Learning to design a minibinder against a GUN4-like protein

The target is a GUN4-like domain-containing protein from Cyanophyceae.

Target sequence: MDYTRLRDLLAAGEWKEANEETNRVILAVAGREKEAWLDNESIDSFPCEGLRIIDQLWVKYSNGYFGFSVQKLIYQSLGGTRLYDGKIWQAFCDRVGWRNTKGWILIKDVVFSRKAPLAHLPIFTQTEMGPFFYTTPGRTGGGFVTEKEEKERNGREVLGVRECILFFSRVNNCRM

Starting binder sequence: MKDLVRVILPNEAAEETFKRFVRYRKRRGLPVPPVRFGLSFDGRYYAVAEREMAMDYPRWLARQ

Predicted starting complex, target first:
């Protein structure tokens, strides 16, 4: 895997492009560029060498401000484990700026600068997954949230919670 | 292929219920494009599925 483009972007302070390149490189290292998403197995078996190189570049060129290892330490300090806990997840997101006074951020709300909270970057983005479709208990057919509700609640999201938590577990298992 | 939706699930255990639905569709000879599962930042469990299959799920579920 060639990490030169990521290194050059980080060295230049091009945080948005570096985040996009990080997402691309992660998919490439996992062999899932065509799918454009990581399943649980892909995360649990993610090569430690590749994860370590990516994180070391982020930590180096952010002077310790950004990186998966920084995020993992914050998550663990709040009591985070591989098992989802909503209060811990909310506290983590508040700390790293993935949640604000309006709720959980959308991709358009990501801050690609050193003005962001500690460990705000890198942040995973996922391919389009479509709108939410709810089921009504005791009814058939279900329904979609309105376009207005979708824009207010569910714009393009970053990586899901499960993927993040599993990735933090992988970072820990790689002794980072 | 491009027309994906996120079917809201009440909890993580409902992923197995959704897998039973996928097996039902396979037995009926209906399309079974790939499904994946997730958890949104605001704590909603979901299955990502193509729209046609997703819209069949609540009808199937109501008959269980």
């Amino acid at each position: 895997m060639d990490y030169t483009r990521l290194r050059d972007l980080l060295a230049a302070g091009e945080w948005k492009e570096a985040n996009e390149e990080t997402n691309r490189v992660i998919l490439a290292v996992a062999g899932r560029e065509k799918e454009a998403w990581l399943d649980n197995e892909s995360i649990d078996s993610f090569p430690c060498e590749g994860l370590r190189i990516i994180d070391q570049l982020w930590v180096k060129y952010s002077n310790g401000y950004f990186g998966f290892s920084v995020q993992k330490l914050i998550y663990q300090s709040l009591g985070g484990t591989r098992l989802y806990d909503g209060k811990i997840w909310q506290a983590f997101c508040d700390r790293v700026g993935w949640r604000n006074t309006k709720g959980w951020i959308l991709i358009k709300d990501v801050v690609f600068s050193r003005k962001a909270p500690l460990a705000h970057l890198p942040i995973f983005t996922q391919t389009e997954m479509g709108p939410f479709f709810y089921t009504t208990p005791g009814r058939t057919g279900g329904g979609f949230v309105t376009e207005k509700e979708e824009k207010e609640r569910n714009g393009r999201e970053v990586l899901g919670v499960r993927e993040c938590i599993l990735f933090f577990s992988r970072v820990n298992n790689c002794r980072m | 292929m491009k027309d994906l939706v996120r079917v809201i699930l009440p909890n993580e255990a409902a992923e197995e219920t959704f897998k039973r639905f996928v097996r039902y569709r396979k037995r009926r000879g209906l399309p079974v494009p790939p499904v994946r599962f997730g958890l949104s930042f605001d704590g909603r469990y979901y299955a990502v599925a193509e729209r046609e299959m997703a819209m069949d799920y609540p009808r199937w579920l109501a008959r269980q």

Every structure and every effect on binding described here is a computational prediction, not a measurement.

Problem: The starting binder is the first reference for comparison. How does it respond to I8L in its first strand, E15W in its first helix and R36I in a loop?

Solution: Predicted affinity is far lower, and the start remains the reference. Binder Ile8 lies against the target's Phe132, Phe133 and Tyr134, Glu15 forms a salt bridge with target Arg162, and Arg36 rests on target Trp37 and Met129. The changes reshape one hydrophobic side chain and remove two charges, but the new design has no reliable placement, so the cause is unclear.

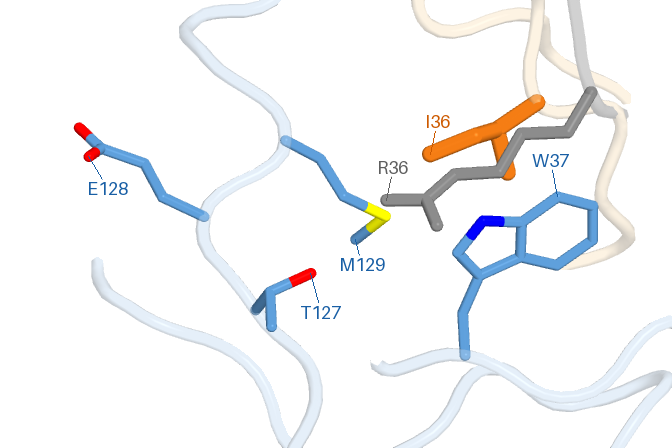
R36I laid onto the earlier pose near target Trp37 and Met129, with the old side chain gray, the new one orange and target residues blue. Dashes in these pictures mark polar contacts in a single prediction; the text counts only contacts that most of the models share.

Problem: What happens with L4M in the first strand, F41M in a loop and P58A in the second helix?

Solution: The modelled interface improves, and this design becomes the reference. Binder Phe41 sits among target residues including Trp89, Trp98, Trp104, Leu159 and Val161, whereas Met41 keeps only Trp104. Ala58 retains target Thr135 from proline's contacts, and residue 4 stays marginal. Elsewhere, binder Arg44 gains a hydrogen bond to target Tyr134, and Ala54 meets target Phe133. Flexible methionine and helix-friendly alanine may let the binder settle better, though neither is tested alone.

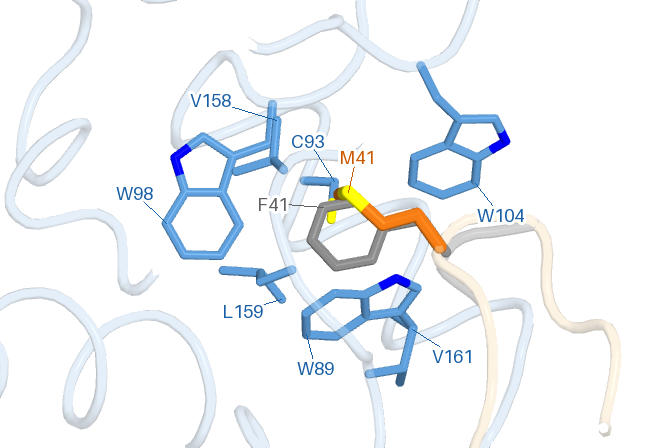
F41M with target Trp89, Trp98, Trp104, Leu159 and Val161.

Problem: How does the binder fare with G43S in the third strand and R51Y and A58L in the second helix?

Solution: Predicted affinity decreases sharply, so the changes are dropped. In the reference, binder Gly43 grazes target Tyr84, Arg51 lies on target Phe144 and Ala58 meets target Thr135. Serine and leucine need more room than the residues they replace, which might matter, but the modelled pose is too uncertain to show it.

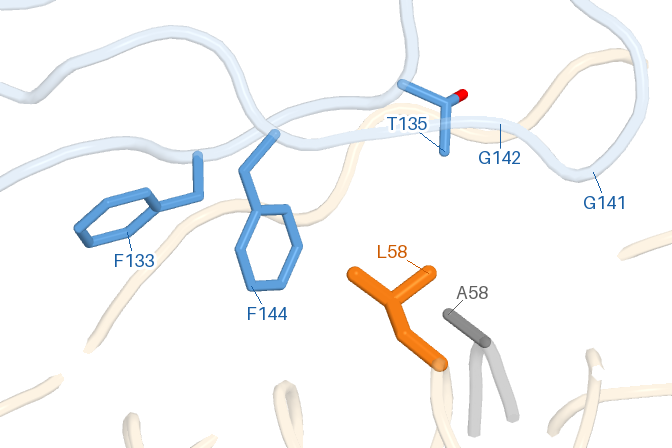
A58L with target Phe133, Thr135 and Phe144.

Problem: What follows from M4R in the first strand, D42N in a loop and R51E in the second helix?

Solution: These changes are expected to hurt greatly and are not kept. Binder Met4 skims the target's Met129 to Pro131, Asp42 touches target Trp104, and Arg51 touches target Phe144. Neutralizing Asp42 could ease repulsion from nearby target Glu157, yet with all three charges altered no trustworthy complex emerges.

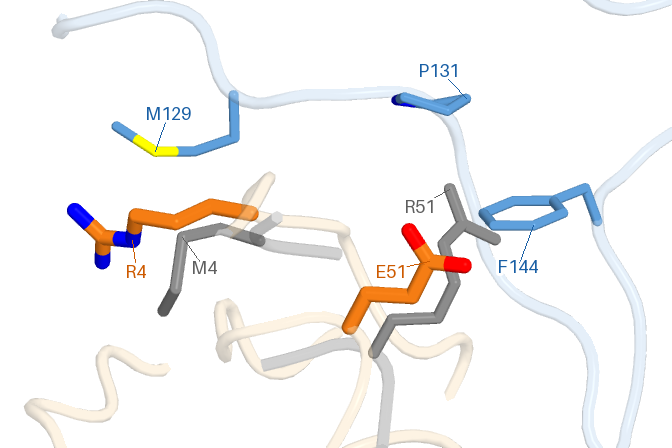
M4R and R51E with target Met129, Pro131 and Phe144.

Problem: Where do M4L in the first strand, V35P in a loop and Y45R in the third strand lead?

Solution: Predicted affinity increases, giving a new reference. The restored binder Leu4 makes a firm hydrophobic contact with target Met129, which methionine only brushed. Pro35 comes just within reach of target Trp37 and may stiffen its loop. Arg45 sits near the target's like-charged Arg162, an apparent drawback, but binder Phe37 and Leu39 now lean on that arginine. Binder Arg6 also trades a salt bridge with target Glu157 for one with Glu128. The gain belongs to the combination.

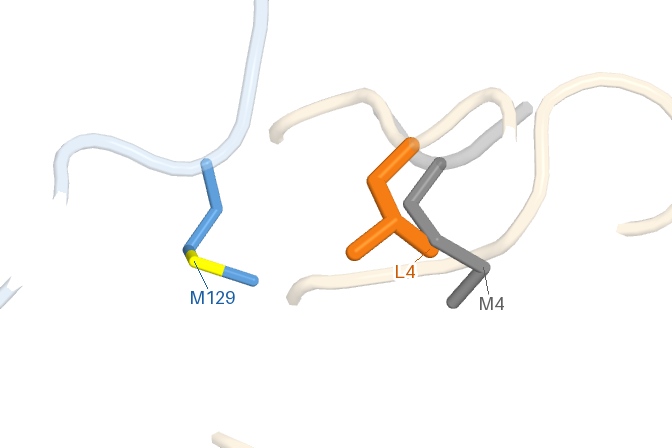
M4L beside target Met129.

Problem: What is the effect of R6Y and V7I in the first strand with R45D in the third?

Solution: The modelled interface deteriorates badly, and the reference stands. Binder Arg6 forms salt bridges with target Glu128 and Glu150, while its backbone pairs with target Pro131 and Phe133. Tyrosine cannot supply that charge. Ile7 adds bulk where valine meets target Phe133, and Asp45 could in principle attract target Arg162. With no dependable pose, the missing arginine is only a suspect.

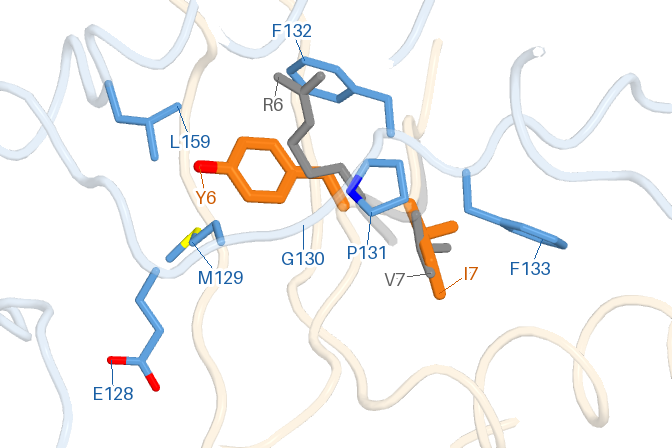
R6Y and V7I with target Glu128, Met129, Phe132 and Phe133.

Problem: How do E15D in the first helix, G43L in the third strand and A62Y in the second helix affect the binder?

Solution: Predicted affinity is much lower, and none is carried forward. Aspartate shortens the binder side chain that reaches target Arg162. The other changes put large groups where binder Gly43 just reaches target Tyr84 and Ala62 just reaches target Gly138 and Arg139. Crowding or a strained turn at residue 43 is conceivable, but the design cannot be placed with confidence.

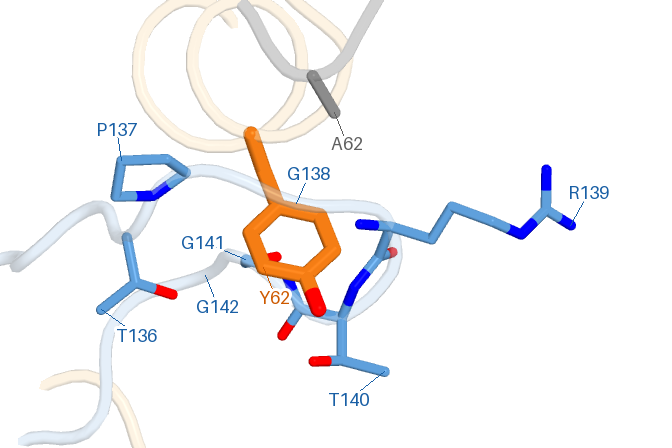
A62Y laid onto the earlier pose near target Gly138 and Arg139.

Problem: What comes of L4S in the first strand, M41F in a loop and L61N in the second helix?

Solution: A large decrease in predicted affinity leaves the reference in place. Binder Phe41 keeps the contacts with target Trp104, Leu159 and Val161 that Met41 makes in the reference and adds Trp98, but lacks the backbone hydrogen bond to Trp89. Ser4 loses leucine's hold on target Met129, and Asn61 leaves target Thr135. Exchanging two hydrophobic side chains for polar ones plausibly costs binding, so phenylalanine cannot be singled out.

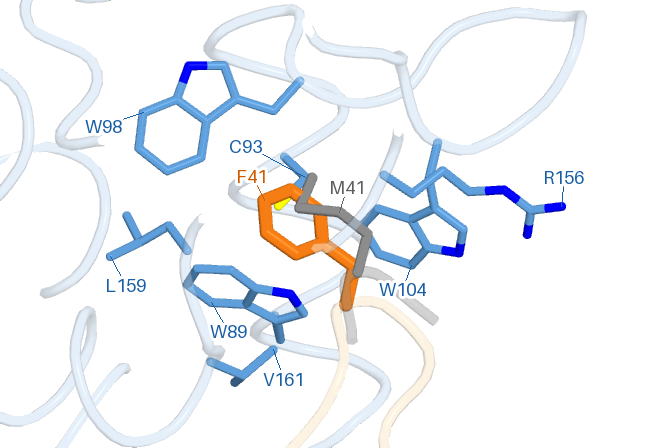
M41F with target Trp89, Trp98, Trp104, Leu159 and Val161.

Problem: What do V5L and R6L in the first strand do alongside A54Q in the second helix?

Solution: They are expected to hurt severely and are discarded. Binder Val5 and Ala54 both touch target Phe133, and the replacements are larger. Leu6, like tyrosine before it, cannot pair with the target's Glu128 and Glu150. No reliable pose is found, but the result fits a need for positive charge there.

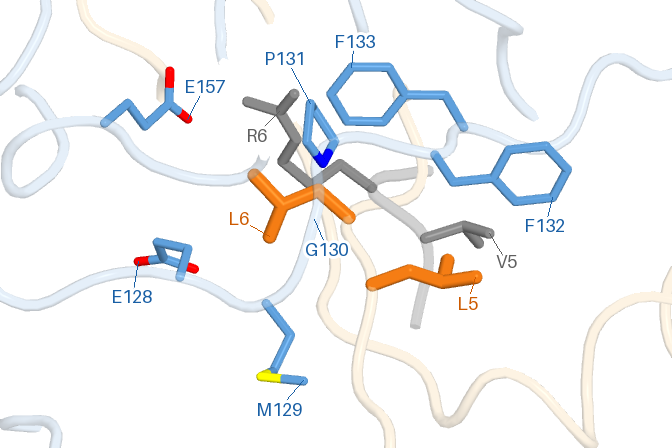
R6L and V5L with target Glu128, Pro131, Phe132 and Phe133.

Problem: How does the design with D42G in a loop and A58L and A62L in the second helix compare?

Solution: Its predicted affinity is far lower, so the reference holds. Binder Leu58 reaches target Thr135 as well as Phe133, but Gly42 all but leaves target Trp104, and Leu62 finds no lasting partner. The salt bridges from binder Arg6 to target Glu128 and from binder Glu15 to target Arg162 disappear, although Arg6 picks up target Glu157. Extra hydrophobic contact at residue 58 does not rescue this combination.

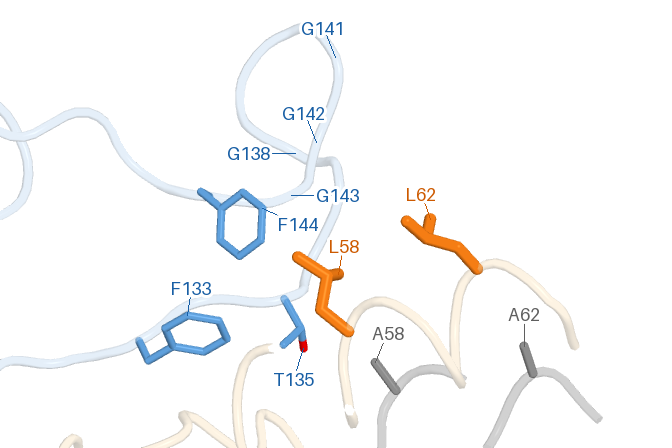
A58L and A62L with target Phe133, Thr135 and Gly138.

Problem: What results from E15R in the first helix, F37Y in the second strand and R44H in the third?

Solution: The modelled interface deteriorates markedly, and the changes are set aside. Reversing the charge at binder residue 15 removes its salt bridge with target Arg162. Tyr37 meets that arginine through a backbone hydrogen bond in place of phenylalanine's side-chain contact. His44 hydrogen-bonds to target Arg153, easing a like-charge pairing, but gives up target Phe132. The lost salt bridge and the lost aromatic contact are both possible causes.

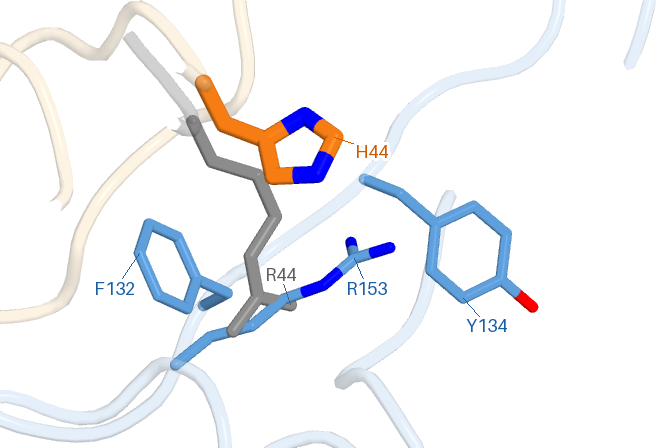
R44H with target Phe132, Tyr134 and Arg153.

Problem: Consider E12I in the first helix, D42E in a loop and Y57E in the second helix. What happens?

Solution: Predicted affinity decreases steeply, and the reference is unchanged. Binder Glu12 has no steady partner by this stage, Asp42 touches target Trp104, and Tyr57 rests on target Thr135. Glutamate lengthens the first of these contacting side chains and replaces the second's ring with a charge. Either might fit poorly, but the pose is too doubtful to say.

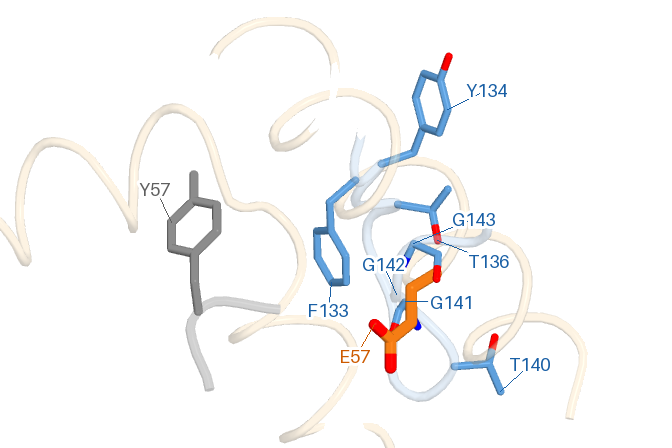
Y57E laid onto the earlier pose near target Phe133, Tyr134 and Thr136.

Problem: What about L39M in the second strand, Y46I in the third and L61F in the second helix?

Solution: The set is expected to hurt a great deal and is not retained. Binder Leu39 nestles against target Tyr84, Val161 and Arg162, Tyr46 skirts target Gln126 and Phe132, and Leu61 meets target Thr135. All the replacements are hydrophobic, yet no convincing complex forms, suggesting that shape matters too, at the interface or within the binder's fold.

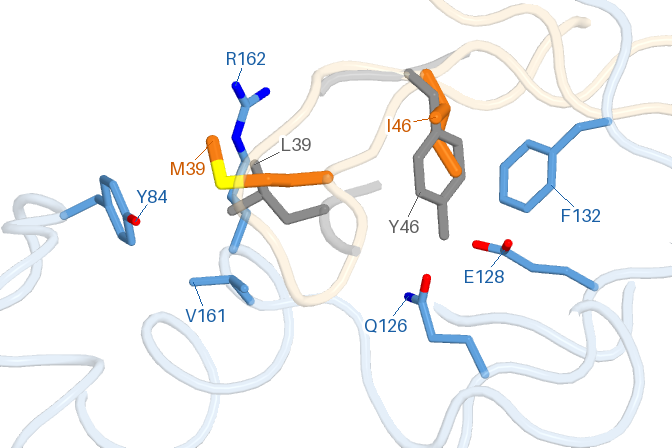
L39M and Y46I with target Tyr84, Gln126, Phe132, Val161 and Arg162.

Problem: How does the binder respond to F18Y in the first helix, P33L in a loop and R44K in the third strand?

Solution: Predicted affinity is higher, and this design takes over as the reference. Binder Lys44 keeps arginine's contact with target Phe132 without the close approach to positively charged target Arg153, which may reduce repulsion. Residues 18 and 33 have no steady target contact before or after, so any effect is probably indirect. Binder Arg36 regains target Met129. The salt bridge from binder Glu15 to target Arg162 is lost, so it appears dispensable.

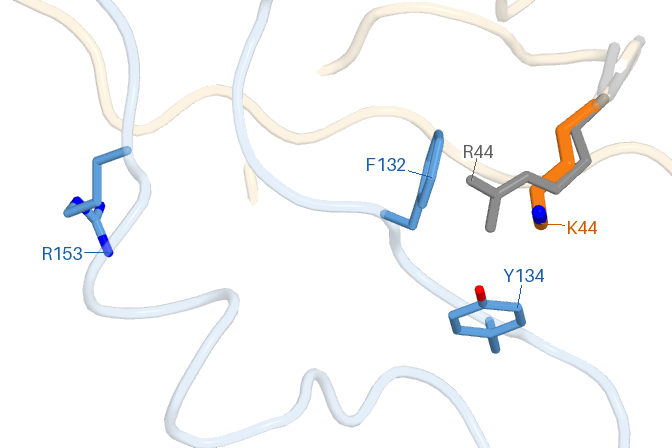
R44K with target Phe132, Tyr134 and Arg153.

Problem: What is the outcome of L4Y in the first strand, M41L in a loop and A54V in the second helix?

Solution: Predicted affinity is much lower, and the changes are dropped. Binder Leu4 meets target Met129, Met41 lies among target Trp104, Leu159 and Val161, and Ala54 faces target Phe133. A ring or a branch at these positions may be harder to accommodate, though the uncertain placement leaves this unconfirmed.

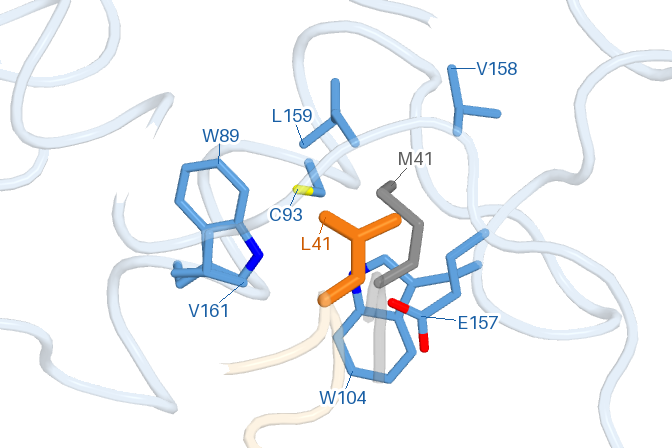
M41L with target Trp89, Trp104, Leu159 and Val161.

Problem: How do L4I and V5I in the first strand and Y57F in the second helix play out?

Solution: The modelled interface deteriorates substantially, so the reference stays. Binder Ile4 keeps target Met129 and gains a backbone hydrogen bond to Gly130. Ile5 adds target Phe144 but loses valine's backbone bond to Met129, and Phe57 still meets target Thr135. Binder Arg6 loses target Glu128, and Lys44 moves near target Arg153, as does the oppositely charged binder Asp42. These conservative changes may shift the strand pairing enough to disturb neighboring contacts.

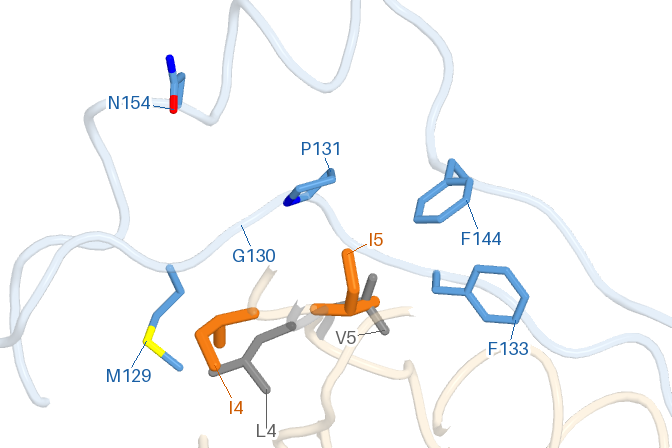
V5I and L4I with target Met129, Gly130, Pro131, Phe133 and Phe144.

Problem: What happens when D3W in the opening loop joins R6W and I8M in the first strand?

Solution: Predicted affinity decreases greatly, and nothing is kept. Binder Asp3 has no steady target contact to lose. Trp6, however, removes the charge that pairs with target Glu128, and Met8 replaces a branched, strand-favoring residue lying on target Phe132 and Tyr134. As with the other replacements of Arg6, no credible pose results.

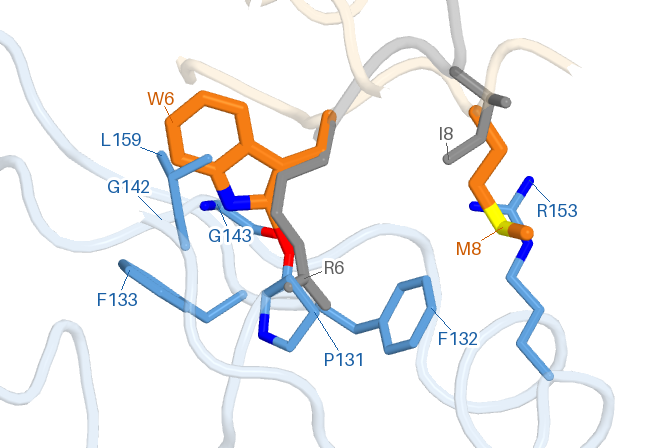
R6W and I8M with target Pro131, Phe132 and Phe133.

Problem: What follows from D3E in the opening loop, I8Y in the first strand and E12H in the first helix?

Solution: The combination is expected to hurt heavily, and the reference remains. Binder Tyr8 preserves the backbone bond to target Phe133 and the contact with Tyr134, but loses Phe132. Binder Val5 slips off target Phe133, and Arg6 switches from target Glu128 to Glu157. Residues 3 and 12 are peripheral before and after, so a poor fit of the larger ring is a reasonable inference.

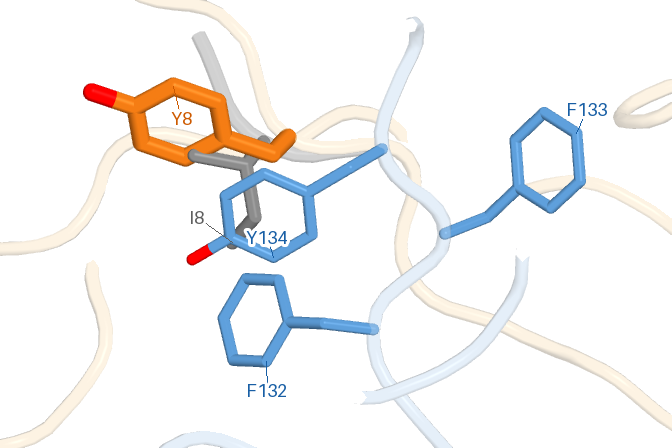
I8Y with target Phe132, Phe133 and Tyr134.

Problem: How does the binder fare with L39F in the second strand and M41R and D42N in the following loop?

Solution: Predicted affinity is far lower, and these changes are left behind. Phenylalanine adds bulk where binder Leu39 meets target Tyr84 and Val161. Arginine brings charge to Met41's hydrophobic site by target Trp104, Leu159 and Val161, and Asn42 removes the neighboring binder charge. Burying arginine would be costly, but there is no reliable pose to confirm that explanation.

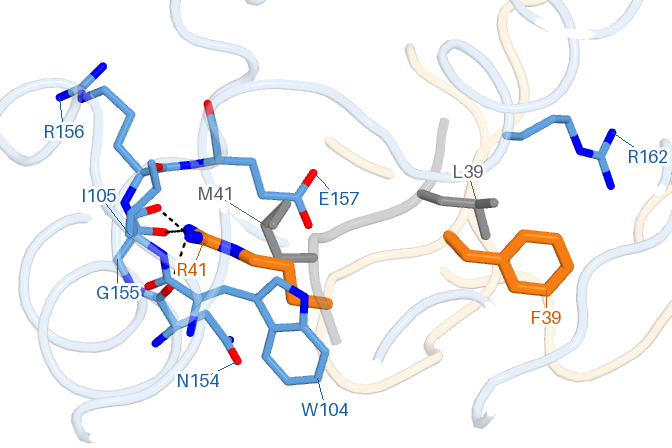
M41R and L39F with target Trp104, Glu157 and Arg162.

The best design overall is the reference reached with F18Y, P33L and R44K. It also carries V35P, F41M, Y45R and P58A, with Leu4 restored. Its modelled interface is confident, and its predicted affinity is far higher than the start's.

Final binder sequence: MKDLVRVILPNEAAEETYKRFVRYRKRRGLPVLPPRFGLSMDGKRYAVAEREMAMDYARWLARQ

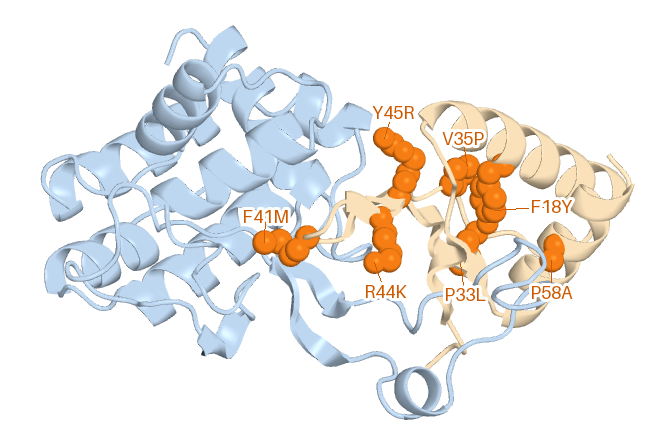
The final complex, with the target pale blue, the binder pale orange and side chains that differ from the start as orange spheres.

The predictions favor a binder whose first strand pairs backbone to backbone with the target between Met129 and Phe133. That strand carries aliphatic Leu4, Val5, Val7 and Ile8, with Arg6 reaching target Glu128. They also favor binder Leu39 against target Tyr84 and Val161, flexible, hydrophobic Met41 against target Trp104, Leu159 and Val161, and Asp42 beside Trp104. Binder Lys44 suits target Phe132 when it stays clear of Arg153. In the binder's second helix, small Ala54 and Ala58 sit with Met55 and Tyr57 over target Phe133 and Thr135, while Arg51 pairs with target Glu150.

The predictions disfavor designs that remove Arg6's charge, replace Ile8, enlarge Gly43 or the helix alanines, or put polar side chains at hydrophobic contacts. Because the changes always come in groups, these are patterns across designs and not proven effects of single residues.